Interviewer: What chemical problem does this site on MraZ, a transcriptional regulator from Bacillota, pose for a binder?

Designer: It mixes aromatic and aliphatic side chains with acids and bases. A binder has to cover the oily surface without leaving charges stranded away from water.

Interviewer: Here is the target: MSRCLSGEYEHKLDAKGRLIMPLKLRAELGESFMVTKGIDKCLYVYSNEEWESFVEKLNKLPITNRTARTFKRRFLSGAVKCEPDGQGRILLSPKQREYAEIDKDVIIIGNGEKAEIWSKANWEGEENVTDDESMAELADKLDELDFSF

And here is the starting 73-residue minibinder: QYHLSPSEERAVARFIKDAEGEDREALKEFLAELMGSPEAAERLVEEVPDDDEEEKFHGIMVIIEAQSAASNQ

In silico complex, binder last:
């Protein structure tokens, strides 16, 4: 059975710091799921099954160095189990919002095995830098190879 | 069949550079399998700077994702 979280969804936090998780994502994530700190300034969201699989892989790495310990500590200690309320909302803690730099406007994306929660400002910065630069570089390389038409 | 971009290869290599002993050797073998060349992996680990902790974290994520792809075969 293949599980794929996908799509881009825009929502706002309410006054209590609650965020609607889109129905399409909740259908795949389950009635409870794990939220932790992302590598970038965002939050990662895993179904319980994907969370267990990820932690198992993390524990199997033959790693004893300081960087691996720091990564595991940050990732595991920041993980919070979330259960959406009757309206499909989860509460983002003040610490989670501070880490991800979330104010009010939120972008939620599906990224295959996980979902990601971003501030809209940070997400727009990532999209513009990464996608535009890559496409511009490809276009430049094609122009260099494209002799004259 | 799982392919790493050059930036992913460098992120993994940065993390490997931080490792020691048998852990370092095991990780280099893993990178060598993904790159298809033990010599290329060895050179890359030697070439990358030993800095940028966030890039090393990206390297860890790349390793875990590559292991997931291998498990799904």
């Amino acid at each position: 059975m293949s599980r794929c979280l996908s799509g881009e969804y825009e929502h706002k936090l309410d006054a209590k710091g609650r965020l609607i998780m889109p129905l399409k994502l909740r259908a795949e994530l389950g009635e409870s799921f794990m939220v932790t700190k992302g590598i970038d300034k965002c939050l990662y969201v895993y179904s319980n099954e994907e969370w267990e699989s990820f932690v198992e892989k993390l524990n199997k790495l033959p790693i004893t160095n300081r960087t691996a310990r720091t990564f595991k500590r940050r990732f595991l200690s920041g993980a919070v189990k979330c259960e959406p309320d009757g309206q499909g909302r989860i509460l983002l803690s003040p610490k989670q919002r501070e880490y991800a730099e979330i104010d009010k406007d939120v972008i939620i994306i599906g990224n295959g095995e996980k979902a990601e929660i971003w501030s809209k400002a940070n997400w727009e910065g990532e999209e513009n830098v990464t996608d535009d630069e890559s496409m511009a570089e490809l276009a430049d390389k094609l122009d260099e190879l494209d002799f004259s038409f | 069949q799982y392919h790493l971009s050059p930036s992913e290869e460098r992120a993994v290599a940065r993390f490997i550079k931080d490792a020691e002993g048998e852990d370092r050797e095991a990780l280099k073998e893993f990178l060598a399998e993904l790159m298809g060349s033990p010599e290329a992996a060895e050179r890359l680990v030697e070439e990358v700077p030993d800095d940028d902790e966030e890039e090393k974290f990206h390297g860890i994520m790349v390793i875990i994702e590559a292991q997931s792809a291998a498990s799904n075969q």

How do we judge its variants?

Designer: Each step is compared with the parent, the best design so far. All structures and binding outcomes are predictions from modelled interfaces, not measurements. Substitutions are always in the binder.

Interviewer: Suppose F57→D + Q67→L were introduced. What would happen to binding?

Designer: It is predicted to weaken, and the variant has no reliable placement. In the parent, F57 on helix 4 lies against target T67, T70, F71 and R74, while Q67 only grazes target K57. Trading that ring for a small acid is the likelier cause, though neither substitution is isolated.

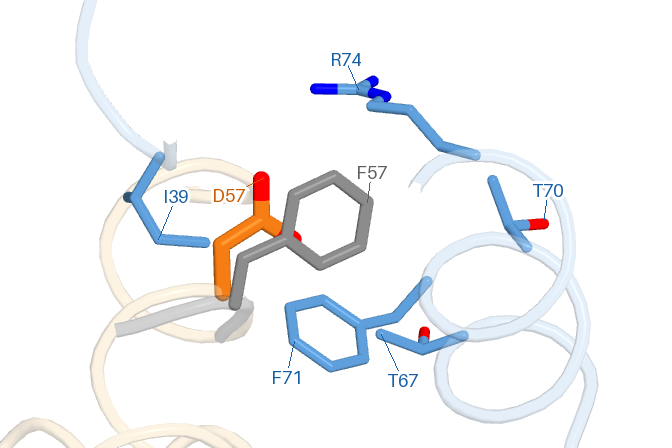
F57→D laid onto the parent's pose, with the old side chain gray, the new one orange, and target T67, T70, F71 and R74 blue. In every panel, a dashed line is a polar contact in that particular model; some don't hold up in repeat predictions, and the text doesn't count them.

Interviewer: How does H58→R affect recognition of the target?

Designer: Predicted recognition improves. Arginine keeps histidine's contact with target I39 and adds a salt bridge to target D40, plausibly through its longer reach and steadier charge. This becomes the parent.

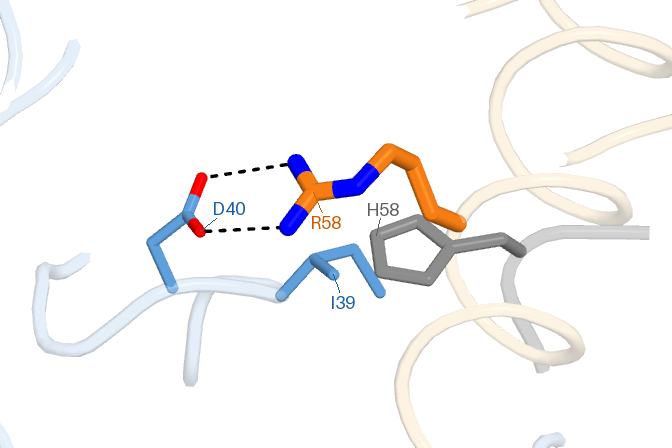
H58→R beside target I39 and D40.

Interviewer: Does F57→M + S68→A retain less affinity than the parent?

Designer: Yes, it is predicted to retain less. Methionine keeps target T70 and F71 but gives up T67 and R74, while A68 settles against target K57. Reduced coverage may outweigh the contacts gained elsewhere, but either substitution could be responsible.

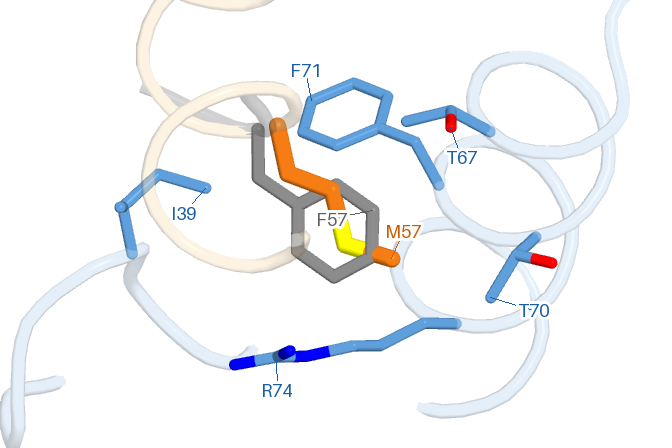
F57→M with target T67, T70, F71 and R74.

Interviewer: What would A19→V + M61→F do?

Designer: Modelled binding improves, and both carry forward. In a binder loop, alanine only brushes target N65, whereas valine rests on target P62, perhaps adding useful nonpolar contact. F61 meets the same target residues as methionine: I39, Y44, F54 and F71.

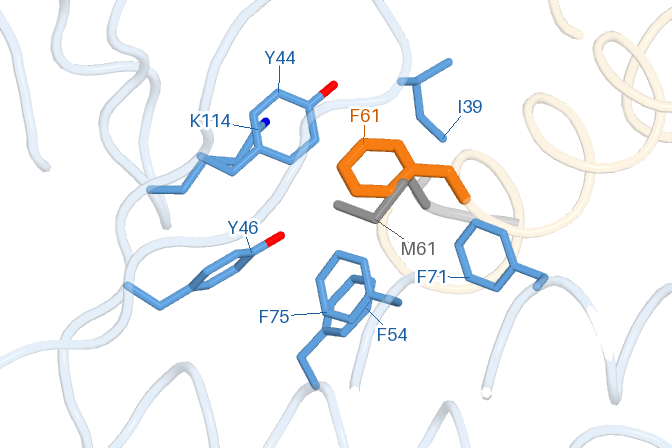
M61→F among target I39, Y44, F54 and F71.

Interviewer: I wonder how F61→M + S71→E affects recognition.

Designer: It is predicted to improve, giving a new parent. S71 has no stable partner, but E71 forms a salt bridge with target K57. The restored methionine touches target I39, Y44 and F54. Since swaps in both directions at 61 accompany gains, that position seems to accept either hydrophobic residue.

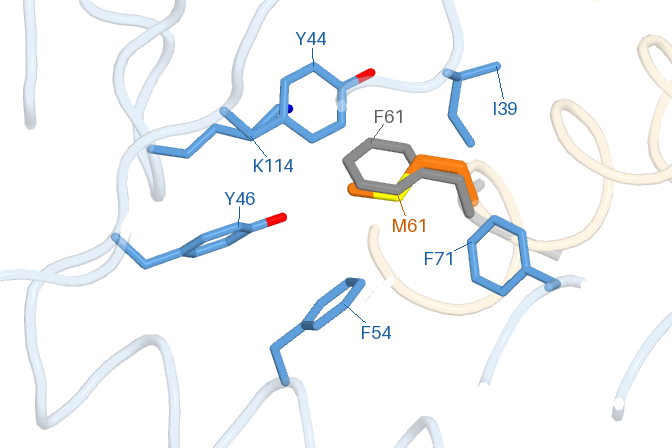
F61→M among target I39, Y44, F54 and F71.

Interviewer: Does V19→L + F57→M retain less affinity?

Designer: No, it is expected to hold more, and both stay. Position 19 shifts from target P62 to N65. M57 loses target T67 but keeps T70, F71 and R74, while binder E53 gains a hydrogen bond to that threonine. Methionine's earlier setback may therefore reflect its companion substitution or a different parent.

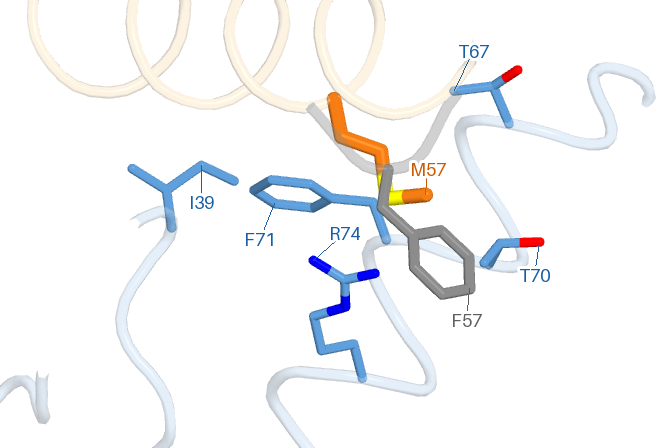
F57→M beside target T67, T70, F71 and R74.

Interviewer: Suppose D23→Y + M57→E were introduced.

Designer: Predicted binding weakens sharply. Position 23 still touches target P62. E57 pairs with target R74, but binder E54 loses its own bridge to that arginine and sits near the like charge of target D40. A carboxylate against target F71 is probably costly too.

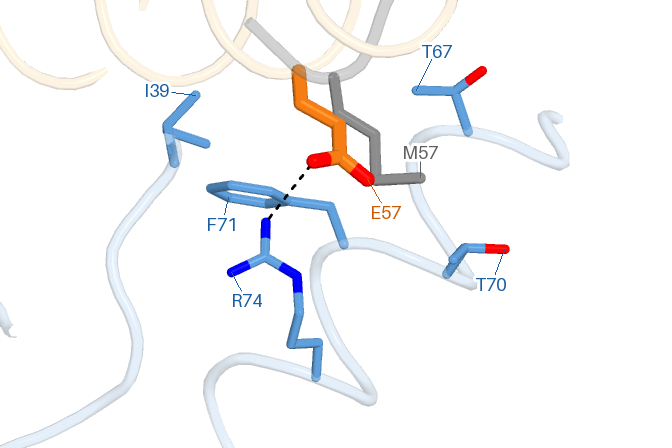
M57→E with target T70, F71 and R74.

Interviewer: What does E53→T + E65→A do to recognition?

Designer: It suffers in the prediction. Threonine loses the hydrogen bond to target T67, and alanine loses the salt bridge to target K114. Relieving repulsion between binder E65 and target E113 apparently does not compensate.

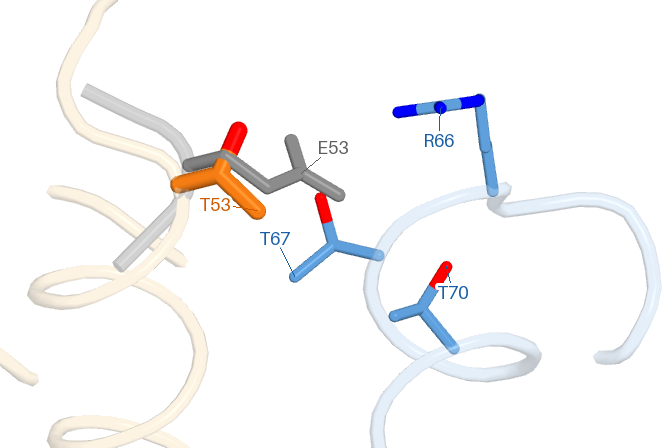
E53→T near target R66, T67 and T70.

Interviewer: Is affinity lower with E9→A + E46→D?

Designer: No, computed affinity rises, and this becomes the parent. Neither glutamate has a steady target partner, nor does D46, and A9 only skims target M135 and L138. Nearby, binder P6 trades target E137 for D131, E133 and S134. Helix 1 may sit better, but direct contacts explain little.

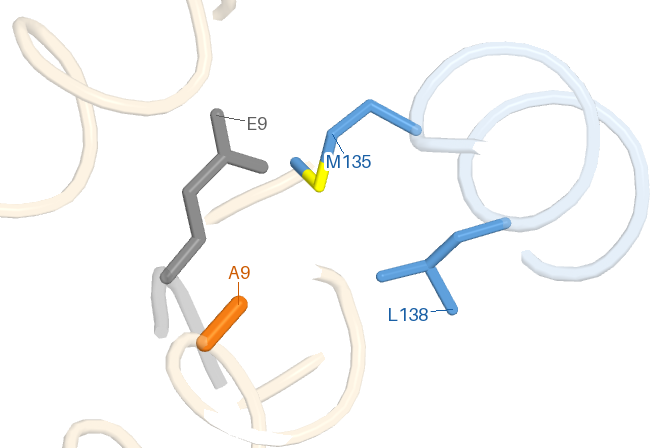
E9→A near target M135 and L138.

Interviewer: What would happen with I64→W + N72→Q?

Designer: Binding is predicted to weaken greatly, with no dependable pose. In the parent, I64 nestles against target F54, K57 and F71, and N72 hydrogen-bonds to target R3. Tryptophan may be too bulky, though glutamine could contribute.

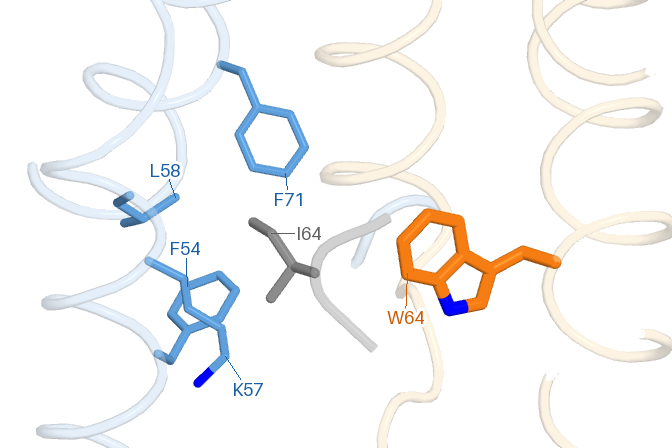
I64→W laid onto the parent's pose, with target F54, K57, L58 and F71.

Interviewer: Help me understand the effect of L4→V + R58→E.

Designer: Predicted recognition suffers badly, and the binder's placement becomes uncertain. L4 hardly reaches target M135, whereas R58 pairs with target D40. Turning that attraction into repulsion is the more plausible cause.

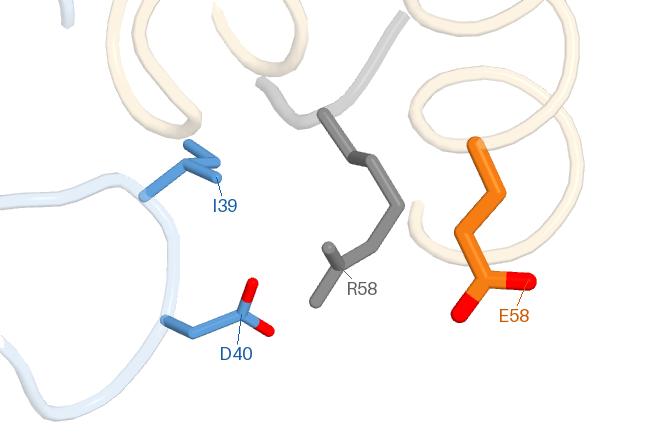
R58→E laid onto the parent's pose, with target I39 and D40.

Interviewer: Does Q67→R + S68→D retain less affinity?

Designer: Yes, less is predicted. Q67 lies against target K57, while arginine only brushes target K57 and K60, both positive. Replacing the lightly engaged serine, D68 bridges to target K57 but approaches the target acids E50 and E113, which may cancel the benefit.

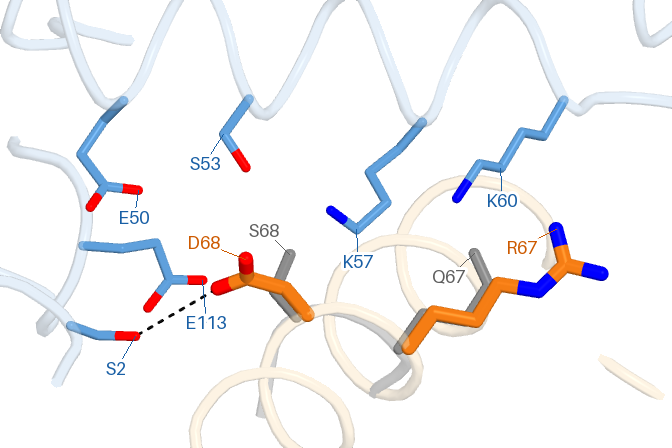
Q67→R + S68→D with target E50, K57, K60 and E113.

Interviewer: Suppose the substitutions were M57→I + S68→D.

Designer: Modelled binding falls steeply, leaving no trustworthy pose. D68 also appears in the previous, milder loss, which casts suspicion on isoleucine. Branched near the backbone, it may not fit against target T70 and F71 as flexible methionine does.

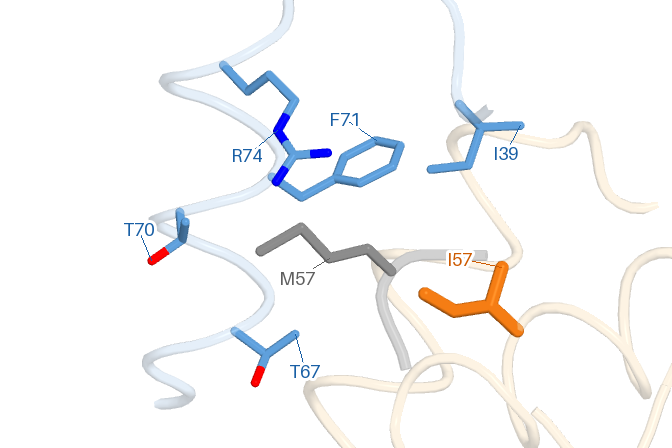
M57→I laid onto the parent's pose, with target T70, F71 and R74.

Interviewer: How does D23→H affect recognition?

Designer: Predicted recognition is essentially the same, so the parent stays. Both side chains rest on target P62, suggesting that this contact needs no negative charge.

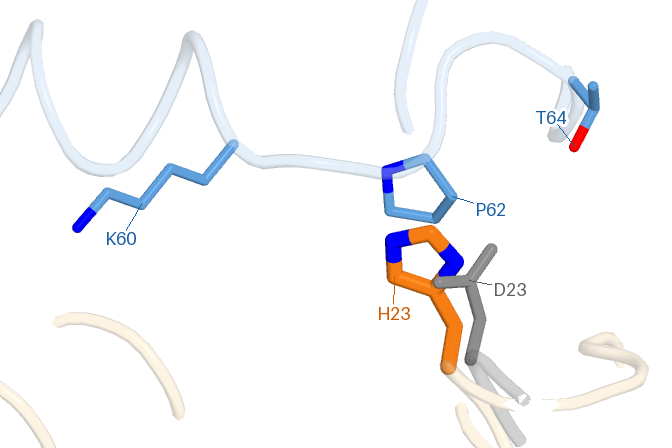
D23→H near target K60, P62 and T64.

Interviewer: Does L4→M + S5→D hold less affinity?

Designer: Yes, it is expected to hold less. Both positions lose their light contact with target M135, and binder P6 and S7 lose their hold on target D131. The new acid may repel that aspartate, though its effect is not isolated.

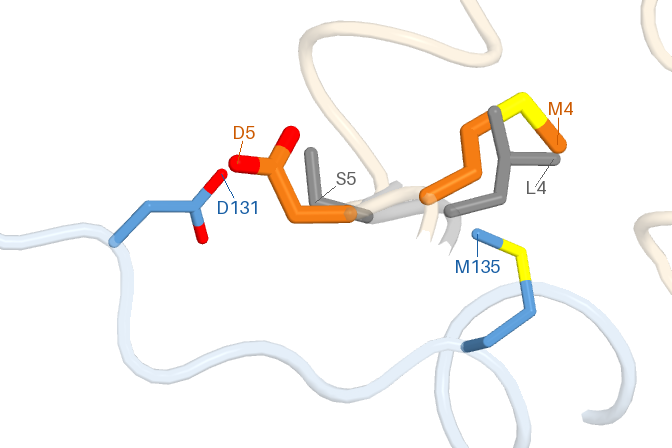
L4→M + S5→D near target D131 and M135.

Interviewer: What would I64→K do to binding?

Designer: It is predicted to weaken greatly, with no convincing placement. Isoleucine covers target F54 and F71 beside K57. Lysine would presumably bury a charge against those rings, next to another positive group.

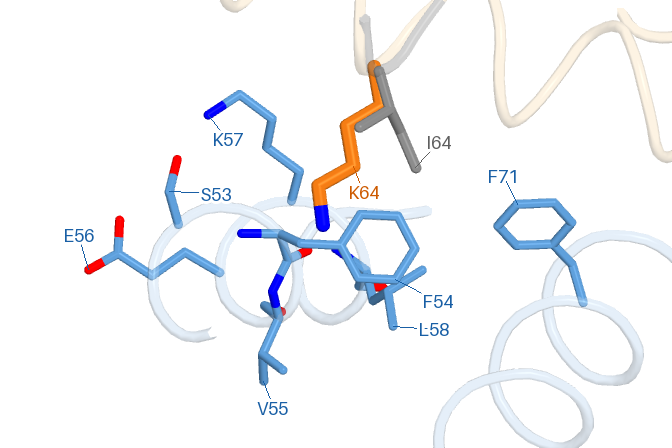
I64→K laid onto the parent's pose, with target F54, K57, L58 and F71.

Interviewer: Which design ranks best overall?

Designer: The one carrying E9→A + A19→L + E46→D + F57→M + H58→R + S71→E, predicted to bind far better than the start, with a confidently modelled interface. Its sequence is: QYHLSPSEARAVARFIKDLEGEDREALKEFLAELMGSPEAAERLVDEVPDDDEEEKMRGIMVIIEAQSAAENQ

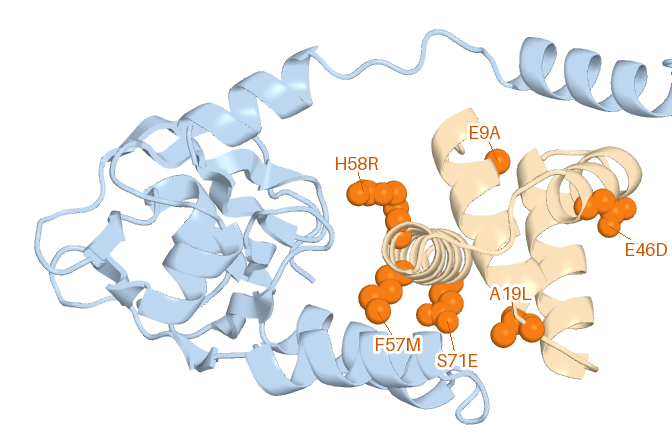
The whole final complex, with the target pale blue, the binder pale orange, and side chains that differ from the start as orange spheres.

Interviewer: So what does this target want from a binder?

Designer: The predictions favor a hydrophobic face on helix 4, with binder M57, I60, M61 and I64 covering the patch around target F54 and F71. Methionine or phenylalanine can serve at 57 and 61, depending on context, and isoleucine suits 64.

Around that face they favor complementary polar partners: binder R58 with target D40, the best-supported gain, and binder E53, E54, E65 and E71 with target T67, R74, K114 and K57 respectively. Binder P6 and S7 extend the interface to target D131.

They disfavor lysine at 64 and, less certainly because the substitutions come in pairs, tryptophan there, isoleucine at 57, and acids at 57, 58 or 68. A new salt bridge appears to help only where the surrounding target residues also suit its charge.